# Antibody Fv mutations against an Smr/MutS family protein

The target is an Smr/MutS family protein from Bacteroidia bacterium.

Target sequence: MGKLKLDLHDIYNNTKAIDKALEEIFEEAVEKKIKEVEIIPGKGSGQLRKKVHRFLQKPHIRPLYHRIVNDAKNHGRLFVYFKFK

Starting Fv, numbered sequentially along each chain: VH: QVQLQQSGPELVRPGASVKISCKASGYTFTGYLMNWVKQRPGQGLEWIGWIFPGTGETKYNEKFKGKATLTVDKSSSTAFMQLSSLTSEDSAVYFCATFFFRRKAYWGQGTTVTVSS VL: DIVMTQAAFSNPVTLGTSASISCRSSKSVVDSDGNTYLYWYLQRPGQSPQLLIYRVSNRASGVPDRFSGSGSGTDFALRISRVEAEDVGVYYCGQGLQLPLTFGTGTKLELK

Predicted complex (target, then binder):
């Protein structure tokens, strides 16, 4: 199916914009049956990564994916692998 | 266009069961939670539970455990709610509803269930 | 359970004037993620509820800008500027923070 990328570094200090961006990319992934989403937290590192992980654990998000891969060496990138065929 | 089309009104006797359907179209059925909500006059809206159609996983309001059973048929994009051991307290309008990451919401037209002796 | 409290009626309003509807939660609806999971719905006569406002102050798609939401913690309000005839109905607040999801009992908006 496809891949999507979400780079959060330009909005790292805007909680409302971050939430909207995460919701929008996941809605797009569901509708287009995307297999992989890459999330780049950017600056502000630890707190933004925690926010992204908290989003991923929400009850309406968690059933969508089967695997998360964390690449700490490459700007703390997160790869989310969806269950879509 | 997203649409949730519910089955028609039900008139039933106490002690019986009823099964309400909610047919979804216009979106990816398996990717969003399907909620069920009860509405009685003067009681407002009560959340019954949700089902995730992709896996069949459910969550119920404790008040409705044993009363409501949520299922889906993925091949027909249809969600179901069965109400068992009906009493007059179950007379209500029942809605299915889906919330797209809580920024958009679509509701079925409602199904009236009337339990009469 | 988080109890959502609303008055059953708003003061009747004249077309073109403003209205305000209050909602109070028995517990904070602020999550550790910083979001406040407070929602407003309108149910017009004979219709299903429709989402107006999500997370306190964000208008849902297609909702006119004369609807605005505000509040924090446990106290919330929906404001309707320039009330129109189509705004008549019952307004529900609801919380999405914890299960069971809960709604207020509704506030009926009436025209004079």
């Amino acid at each position: 199916m496809g891949k999507l990328k979400l780079d959060l570094h330009d909005i790292y200090n805007n909680t409302k914009a971050i939430d909207k961006a995460l919701e929008e990319i996941f809605e797009e992934a569901v509708e287009k049956k995307i297999k992989e989403v890459e999330i780049i937290p950017g600056k502000g590192s630890g707190q933004l990564r925690k926010k992204v992980h908290r989003f991923l654990q929400k009850p309406h998000i968690r059933p969508l994916y089967h695997r998360i891969v964390n690449d700490a060496k490459n700007h703390g990138r997160l790869f989310v692998y969806f269950k879509f065929k | 266009q997203v649409q949730l089309q519910q089955s028609g009104p039900e008139l039933v006797r106490p002690g019986a069961s009823v099964k309400i359907s909610c047919k979804a179209s216009g979106y990816t059925f398996t990717g969003y939670l399907m909620n069920w909500v009860k509405q009685r006059p003067g009681q407002g809206l009560e959340w019954i539970g949700w089902i995730f159609p992709g896996t069949g996983e459910t969550k119920y309001n404790e008040k409705f455990k044993g009363k409501a059973t949520l299922t889906v048929d993925k091949s027909s994009s249809t969600a179901f709610m069965q109400l068992s051991s009906l009493t007059s307290e179950d007379s209500a309008v029942y809605f299915c509803a889906t919330f797209f990451f809580r920024r958009k919401a679509y509701w079925g037209q409602g199904t009236t269930v009337t339990v009469s002796s | 359970d988080i109890v959502m409290t609303q008055a059953a009626f708003s003061n009747p309003v004249t077309l073109g004037t403003s209205a305000s509807i209050s909602c109070r939660s028995s517990k904070s609806v602020v999550d550790s993620d910083g979001n406040t999971y407070l929602y407003w719905y309108l149910q017009r006569p004979g219709q299903s509820p429709q989402l107006l406002i999500y997370r306190v102050s964000n208008r849902a798609s297609g909702v006119p800008d004369r609807f605005s939401g505000s509040g924090s913690g446990t106290d919330f309000a929906l404001r309707i500027s320039r009330v129109e005839a189509e705004d008549v109905g019952v307004y529900y607040c609801g919380q999405g923070l914890q299960l069971p999801l809960t709604f207020g009992t509704g506030t009926k908006l009436e025209l004079k």

All structures and binding effects here are computed predictions, and none has been measured.

## 1. Heavy 33 and 101

The first mutant changes heavy leucine 33 to tryptophan and heavy phenylalanine 101 to leucine. Leu33 contacts target His60, while Phe101 lies against target Glu23, Phe26, Glu27, His60 and Ile61.

For this pair, predicted binding is higher, and the mutant becomes the parent sequence. Trp33 covers target Pro59, His60 and Pro63 and hydrogen-bonds to the Pro59 backbone, while Leu101 only grazes Glu27. The broad indole plausibly suits this proline-containing loop, although neither mutation is tested alone.

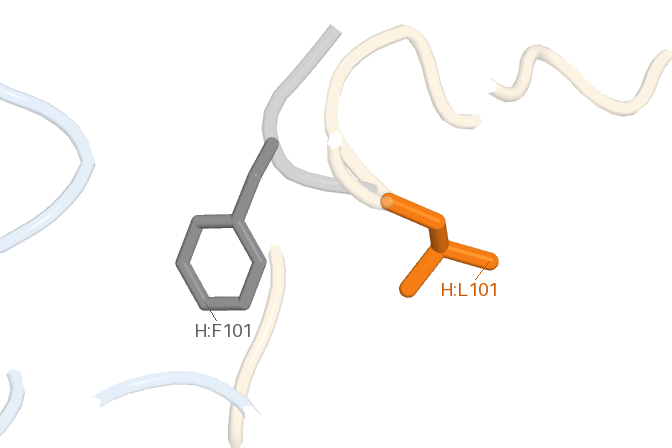
Heavy phenylalanine 101 to leucine is overlaid in the new pose, old side chain gray and new orange, with no target residue (blue elsewhere) near enough to draw. Here and below, any dashes link polar atoms that lie close in one sampled model; only those that persist from model to model count as bonds in the text.

## 2. Heavy 100 and 103

Heavy phenylalanine 100 changes to lysine and heavy arginine 103 to serine, both in CDR-H3. In the parent sequence, Phe100 has no lasting contact and Arg103 only brushes target Glu24.

In this variant, the modelled hold on the target is stronger, and both mutations are kept. Lys100 forms salt bridges with target Glu27 and Glu31, while Ser103 has no steady partner. A well-placed positive charge probably complements this acidic helix.

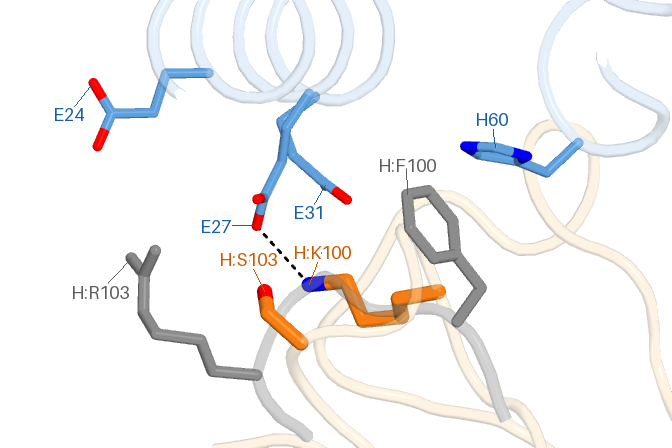
Heavy phenylalanine 100 to lysine and arginine 103 to serine appear with target Glu24, Glu27, Glu31 and His60.

## 3. Heavy 101 and light 55

Heavy leucine 101 changes to glutamate and light arginine 55 to glutamate. Leu101 now rests against target Glu23, Phe26, Glu27 and His60, and Arg55 pairs with Glu23.

Carrying both, the binder is predicted to attach far less firmly, so the parent sequence stays. No reliable complex emerges, but both new carboxylates would face acidic residues, making repulsion a likely cause.

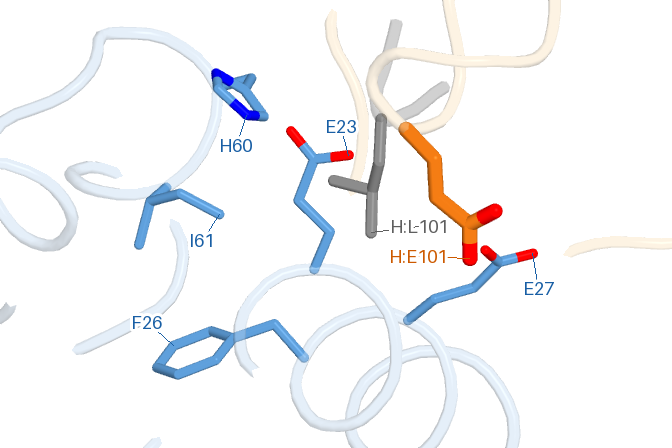
Heavy leucine 101 to glutamate is overlaid on the earlier pose, beside target Glu23, Phe26 and Glu27.

## 4. Heavy 52 and 101

Heavy phenylalanine 52 changes to isoleucine and heavy leucine 101 to glutamine. Phe52 contacts target Pro63 and Leu64, and Leu101 occupies the patch around target Phe26.

Once these mutations are made, the predicted interaction is severely undermined, and they are dropped. The binding geometry is uncertain. Losing an aromatic ring and introducing a polar amide could each cost hydrophobic contact.

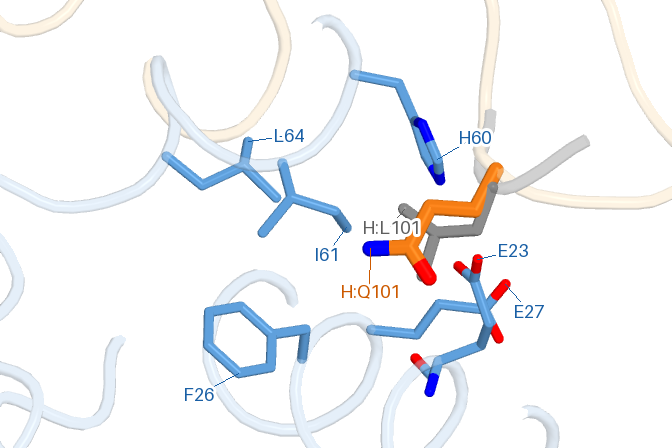
Heavy leucine 101 to glutamine appears with target Phe26, His60, Ile61 and Leu64.

## 5. Heavy 28 and 33

Heavy threonine 28 changes to serine and heavy tryptophan 33 to leucine. Thr28 contacts and hydrogen-bonds to target Val30 and Glu31. Trp33 bonds to the target Pro59 backbone and covers His60 and Pro63.

The pair is expected to make a much looser binder and is discarded. Ser28 retains packing but only its backbone hydrogen bond to Glu31, and Leu33 cannot bond to Pro59. These losses apparently outweigh a new bond from the light Asp33 backbone to target Lys51.

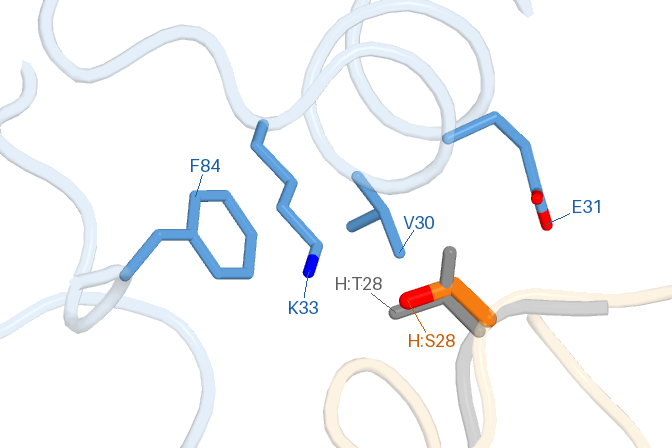
Heavy threonine 28 to serine appears with target Val30 and Glu31.

## 6. Heavy 32 and 104

Heavy tyrosine 32 changes to lysine and heavy lysine 104 to tyrosine. Tyr32 lies against target Val30 and Glu31, hydrogen-bonding to the latter, and Lys104 forms a salt bridge with target Glu27.

For this exchange, computed binding is far lower, and the parent sequence stands. The mutant cannot be placed reliably. The ring and the charge probably each depend on their exact position along the helix.

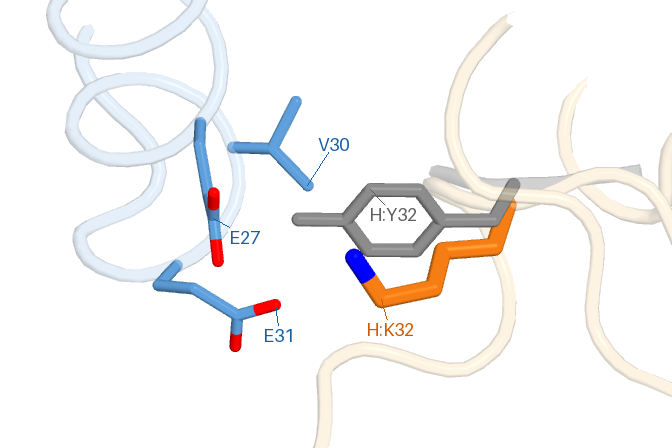
Heavy tyrosine 32 to lysine is overlaid on the earlier pose, beside target Glu27, Val30 and Glu31.

## 7. Heavy 33 and 102

Heavy tryptophan 33 changes to leucine and heavy arginine 102 to serine. Trp33 engages target Pro59, His60 and Pro63, whereas Arg102 scarcely reaches His60.

In this variant, the predicted hold is about unchanged, and the parent sequence is retained. Leu33 contacts only His60, and heavy Thr28 and Lys100 lose some contacts. However, Ser102 hydrogen-bonds to target Glu23, the heavy Leu101 backbone bonds to His60, and light Asp31 and Ser32 engage target Arg54. Gains and losses may cancel.

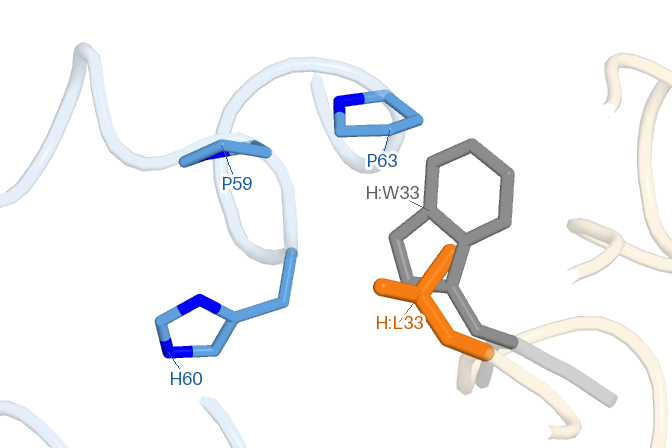
Heavy tryptophan 33 to leucine appears with target Pro59, His60 and Pro63.

## 8. Heavy 30 and 32

Heavy threonine 30 changes to phenylalanine and heavy tyrosine 32 to arginine. Thr30 grazes target Phe84, and Tyr32 engages target Val30 and Glu31.

Carrying these mutations, the binder is expected to attach much less firmly, and neither is kept. No dependable structure results. Arginine may replace the tyrosine ring poorly despite its complementary charge, or Phe30 may crowd the interface edge.

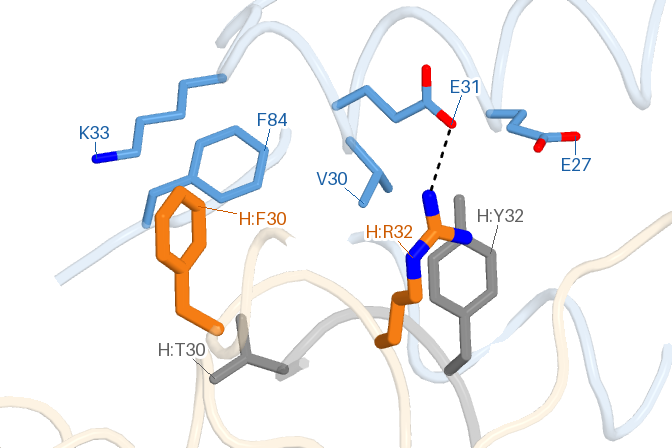
Heavy threonine 30 to phenylalanine and tyrosine 32 to arginine appear with target Val30, Glu31 and Phe84.

## 9. Heavy 32 and light 37

Heavy tyrosine 32 changes to methionine and light tyrosine 37 to aspartate. These tyrosines hydrogen-bond to target Glu31 and Lys58, respectively.

Once both are replaced, the modelled interaction is greatly undermined, and the parent sequence stays. The new contacts are unresolved. Methionine lacks a hydroxyl, and aspartate may be too short to reach Lys58.

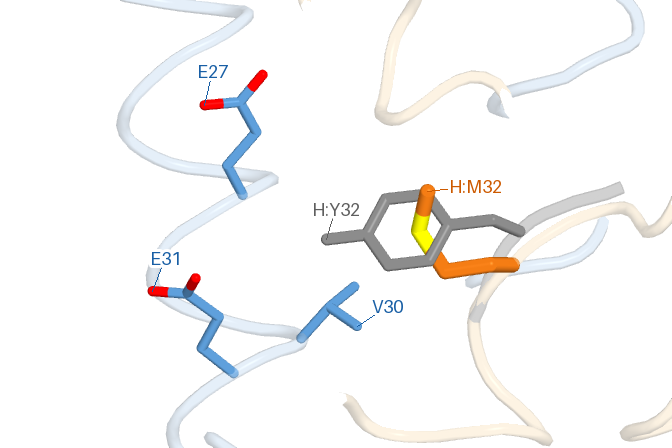
Heavy tyrosine 32 to methionine appears with target Glu27, Val30 and Glu31.

## 10. Light 33 and 35

Light aspartate 33 changes to threonine and light asparagine 35 to leucine, both in CDR-L1. Asp33 forms a salt bridge with target Lys58, and Asn35 hydrogen-bonds to target Asp19.

The pair is predicted to make a looser binder and is dropped. Thr33 rests against target Arg54, Leu35 only skims Asp19 and Lys58, and light Asp31 also loses its bridge to Lys58. This charged surface seems to need matching polar partners.

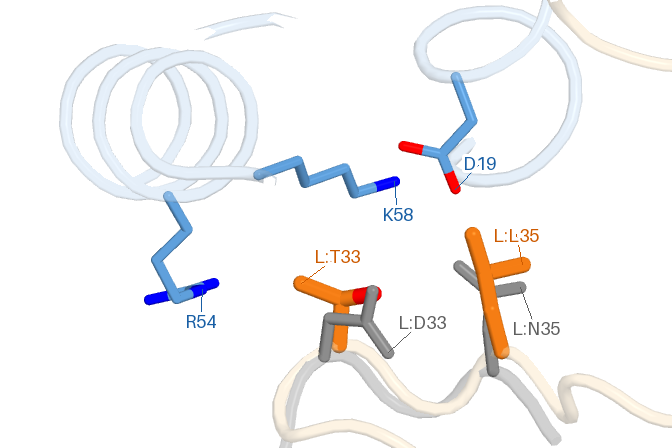
Light aspartate 33 to threonine and asparagine 35 to leucine appear with target Asp19, Arg54 and Lys58.

## 11. Heavy 102 and light 101

Heavy arginine 102 changes to glycine and light leucine 101 to phenylalanine. Arg102 only brushes target His60, and light Leu101, in CDR-L3, has no persistent target contact.

For this pair, predicted binding is higher, and the mutant becomes the parent sequence. Gly102 grazes target Glu23 and light Phe101 has no steady contact, so their own contacts explain little. Elsewhere, the heavy Leu101 backbone bonds to His60 and light Asp33 meets target Arg54, although heavy Thr28 loses some contact. Glycine may let CDR-H3 settle closer, but its effect is not isolated.

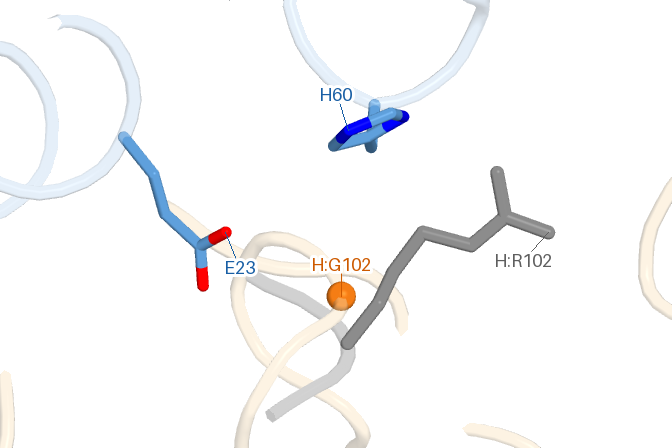
Heavy arginine 102 to glycine appears with target Glu23 and His60.

## 12. Heavy 31 and light 37

Heavy glycine 31 changes to leucine and light tyrosine 37 to tryptophan. Gly31 lies just within reach of target Val30 and Leu64, and Tyr37 hydrogen-bonds to target Lys58.

In this variant, the computed hold is far weaker, and the parent sequence stands. No trustworthy arrangement is found. The larger side chains may not fit, and tryptophan lacks the hydroxyl that meets Lys58.

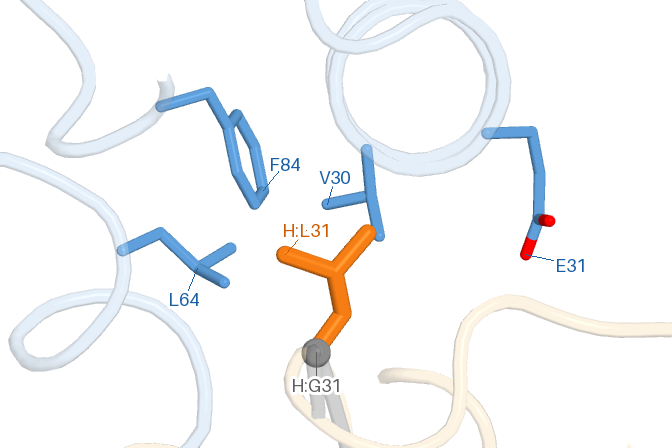
Heavy glycine 31 to leucine is overlaid on the earlier pose, beside target Val30 and Leu64.

## 13. Heavy 28 and 101

Heavy threonine 28 changes to asparagine and heavy leucine 101 to serine. Thr28 engages target Val30 and Glu31, while Leu101 spans target Glu23, Phe26, Glu27, His60 and Ile61.

Carrying both, the binder is predicted to attach less firmly, and neither is kept. Asn28 still engages both partners, but Ser101 offers only a hydrogen bond to Glu27. Heavy Ser103 and light Arg55 each lose a link to Glu23. Serine is probably too small and polar for this patch.

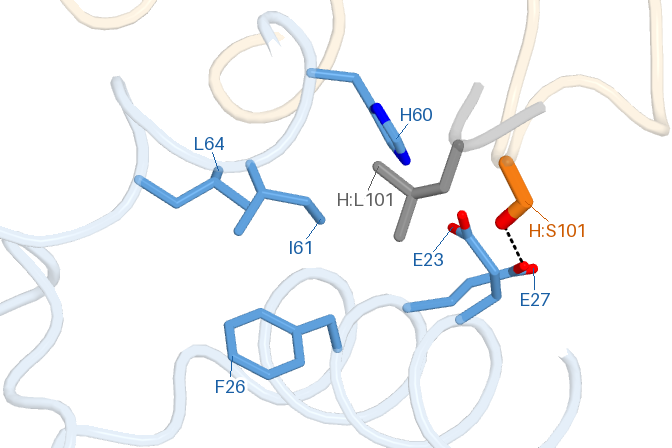
Heavy leucine 101 to serine appears with target Glu23, Phe26, Glu27 and His60.

## 14. Heavy 103 and 104

Heavy serine 103 changes to phenylalanine and heavy lysine 104 to tyrosine. Ser103 now hydrogen-bonds to target Glu23 through backbone and side chain, and Lys104 pairs with target Glu27.

Once these mutations are made, the predicted interaction is sharply undermined, and they are discarded. Phe103 simply leans on Glu23, Tyr104 hardly reaches Glu27, and heavy Leu101 loses some contacts. Aromatic bulk appears to be a poor substitute for polar links to these glutamates.

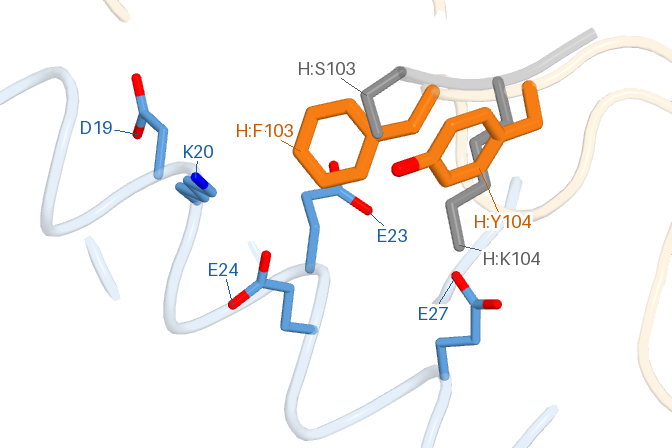
Heavy serine 103 to phenylalanine and lysine 104 to tyrosine appear with target Glu23, Glu24 and Glu27.

## 15. Heavy 33 and 101

Heavy tryptophan 33 changes to tyrosine and heavy leucine 101 to glutamate. Trp33 engages target Pro59, His60 and Pro63, and Leu101 covers the target Phe26 patch.

The pair is expected to make a far looser binder, so the parent sequence stays. Tyr33 keeps the Pro59 bond and Pro63 contact, but Glu101 finds no stable partner, and light Asp31 and Arg55 lose their salt bridges. As in mutant 3, target Glu23 and Glu27 probably repel the carboxylate.

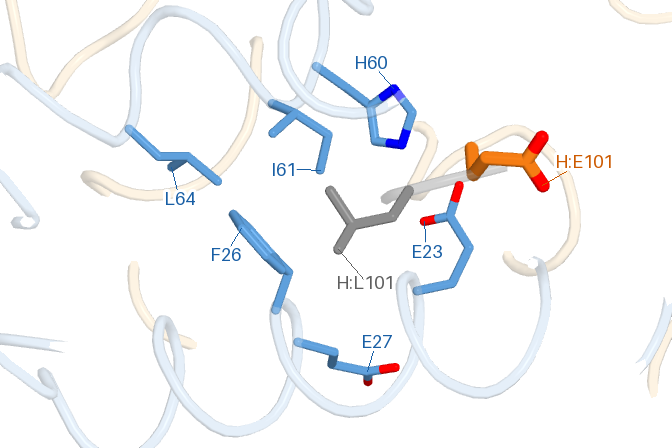
Heavy leucine 101 to glutamate appears with target Glu23, Phe26 and Glu27.

## 16. Heavy 33 and 101

Heavy tryptophan 33 changes to phenylalanine and heavy leucine 101 to proline. Besides their packing, Trp33 hydrogen-bonds to target Pro59 and the Leu101 backbone to target His60.

For this pair, modelled binding is much lower, and both mutations are dropped. Phe33 touches Pro59 and His60, while Pro101 reaches only target Glu23 and His60. Both hydrogen bonds disappear, plausibly because the phenyl ring and the proline backbone each lack an NH donor.

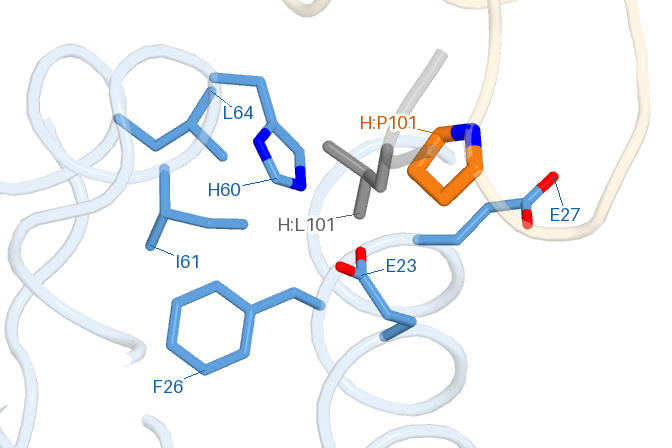
Heavy leucine 101 to proline appears with target Glu23, Phe26 and His60.

## 17. Heavy 28 and light 33

Heavy threonine 28 changes to arginine and light aspartate 33 to glutamine. Thr28 engages target Val30 and Glu31, and Asp33 contacts target Arg54 and pairs with Lys58.

In this variant, the predicted hold is far weaker, and the parent sequence stands. Arg28 keeps both partners but approaches target Lys33. Gln33 still touches Arg54, but both light-chain salt bridges to Lys58 vanish. Like-charge repulsion and lost ion pairs may both contribute.

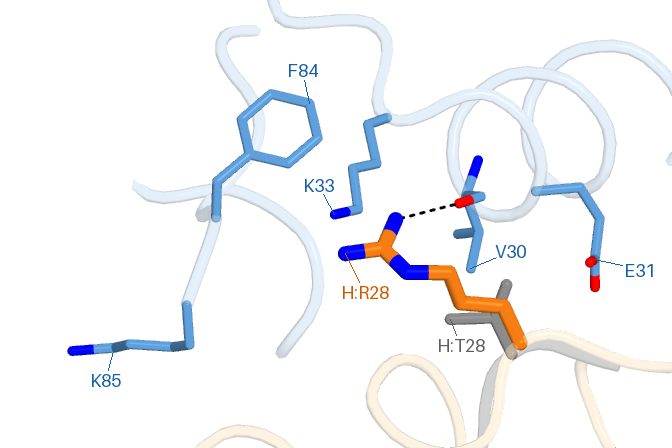
Heavy threonine 28 to arginine appears with target Val30, Glu31 and Lys33.

## 18. Heavy 27 and 28

Heavy tyrosine 27 changes to arginine and heavy threonine 28 to valine. Tyr27 grazes target Glu31, while Thr28 hydrogen-bonds to it and contacts target Val30.

Carrying both, the binder is expected to attach far less firmly, and neither is kept. Its placement is uncertain. Valine removes the threonine hydroxyl, and losing Tyr27 may disturb the shape of CDR-H1.

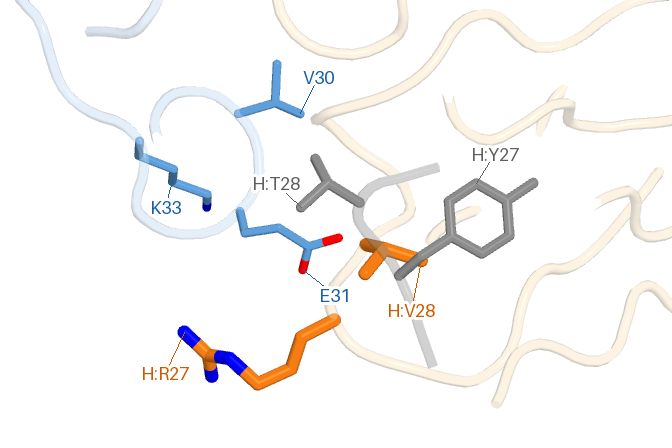
Heavy tyrosine 27 to arginine and threonine 28 to valine appear with target Val30, Glu31 and Lys33.

## Final design and predicted preferences

Mutant 11 is the best design, with a confidently modelled interface and far better predicted binding than the start. It carries heavy Trp33, Lys100, Leu101, Gly102 and Ser103, plus light Phe101.

Final sequence: VH: QVQLQQSGPELVRPGASVKISCKASGYTFTGYWMNWVKQRPGQGLEWIGWIFPGTGETKYNEKFKGKATLTVDKSSSTAFMQLSSLTSEDSAVYFCATFKLGSKAYWGQGTTVTVSS VL: DIVMTQAAFSNPVTLGTSASISCRSSKSVVDSDGNTYLYWYLQRPGQSPQLLIYRVSNRASGVPDRFSGSGSGTDFALRISRVEAEDVGVYYCGQGLQLPFTFGTGTKLELK

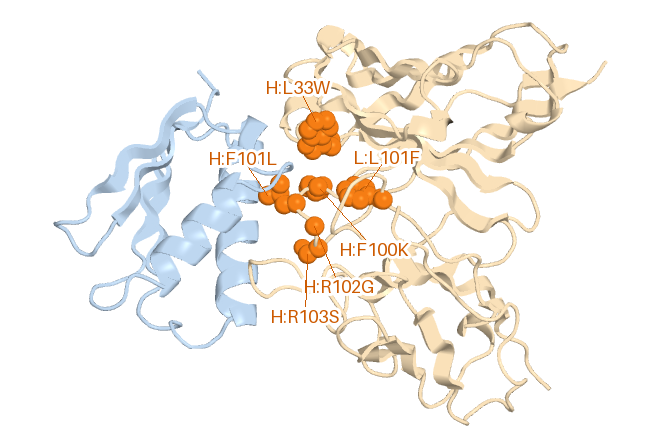
The final complex shows the target in pale blue, the binder in pale orange and the mutated side chains as orange spheres.

Because the mutations come in pairs, preferences at single positions are inferences. Along the target's acidic helix, the predictions favor positive charges at heavy 100, heavy 104 and light 55, with hydroxyl groups from heavy Thr28, Tyr32 and Ser103. Between that helix and target His60, they favor a hydrophobic residue with a free backbone NH at heavy 101, such as leucine, followed by a small residue.

Against the target loop around Pro59 and the adjoining Pro63, they favor aromatic heavy Trp33, Trp50 and Phe52, with Trp33 also donating a hydrogen bond. On the light chain, they favor Asp31, Asp33 and Tyr37 around target Lys58, and Asn35 beside target Asp19.

The predictions disfavor acidic, polar or proline residues at heavy 101, replacement of heavy Tyr32, added bulk at heavy 30 and 31, and aromatics at heavy 103 and 104. They also disfavor positive charge near target Lys33 and the loss of polar partners for target Lys58.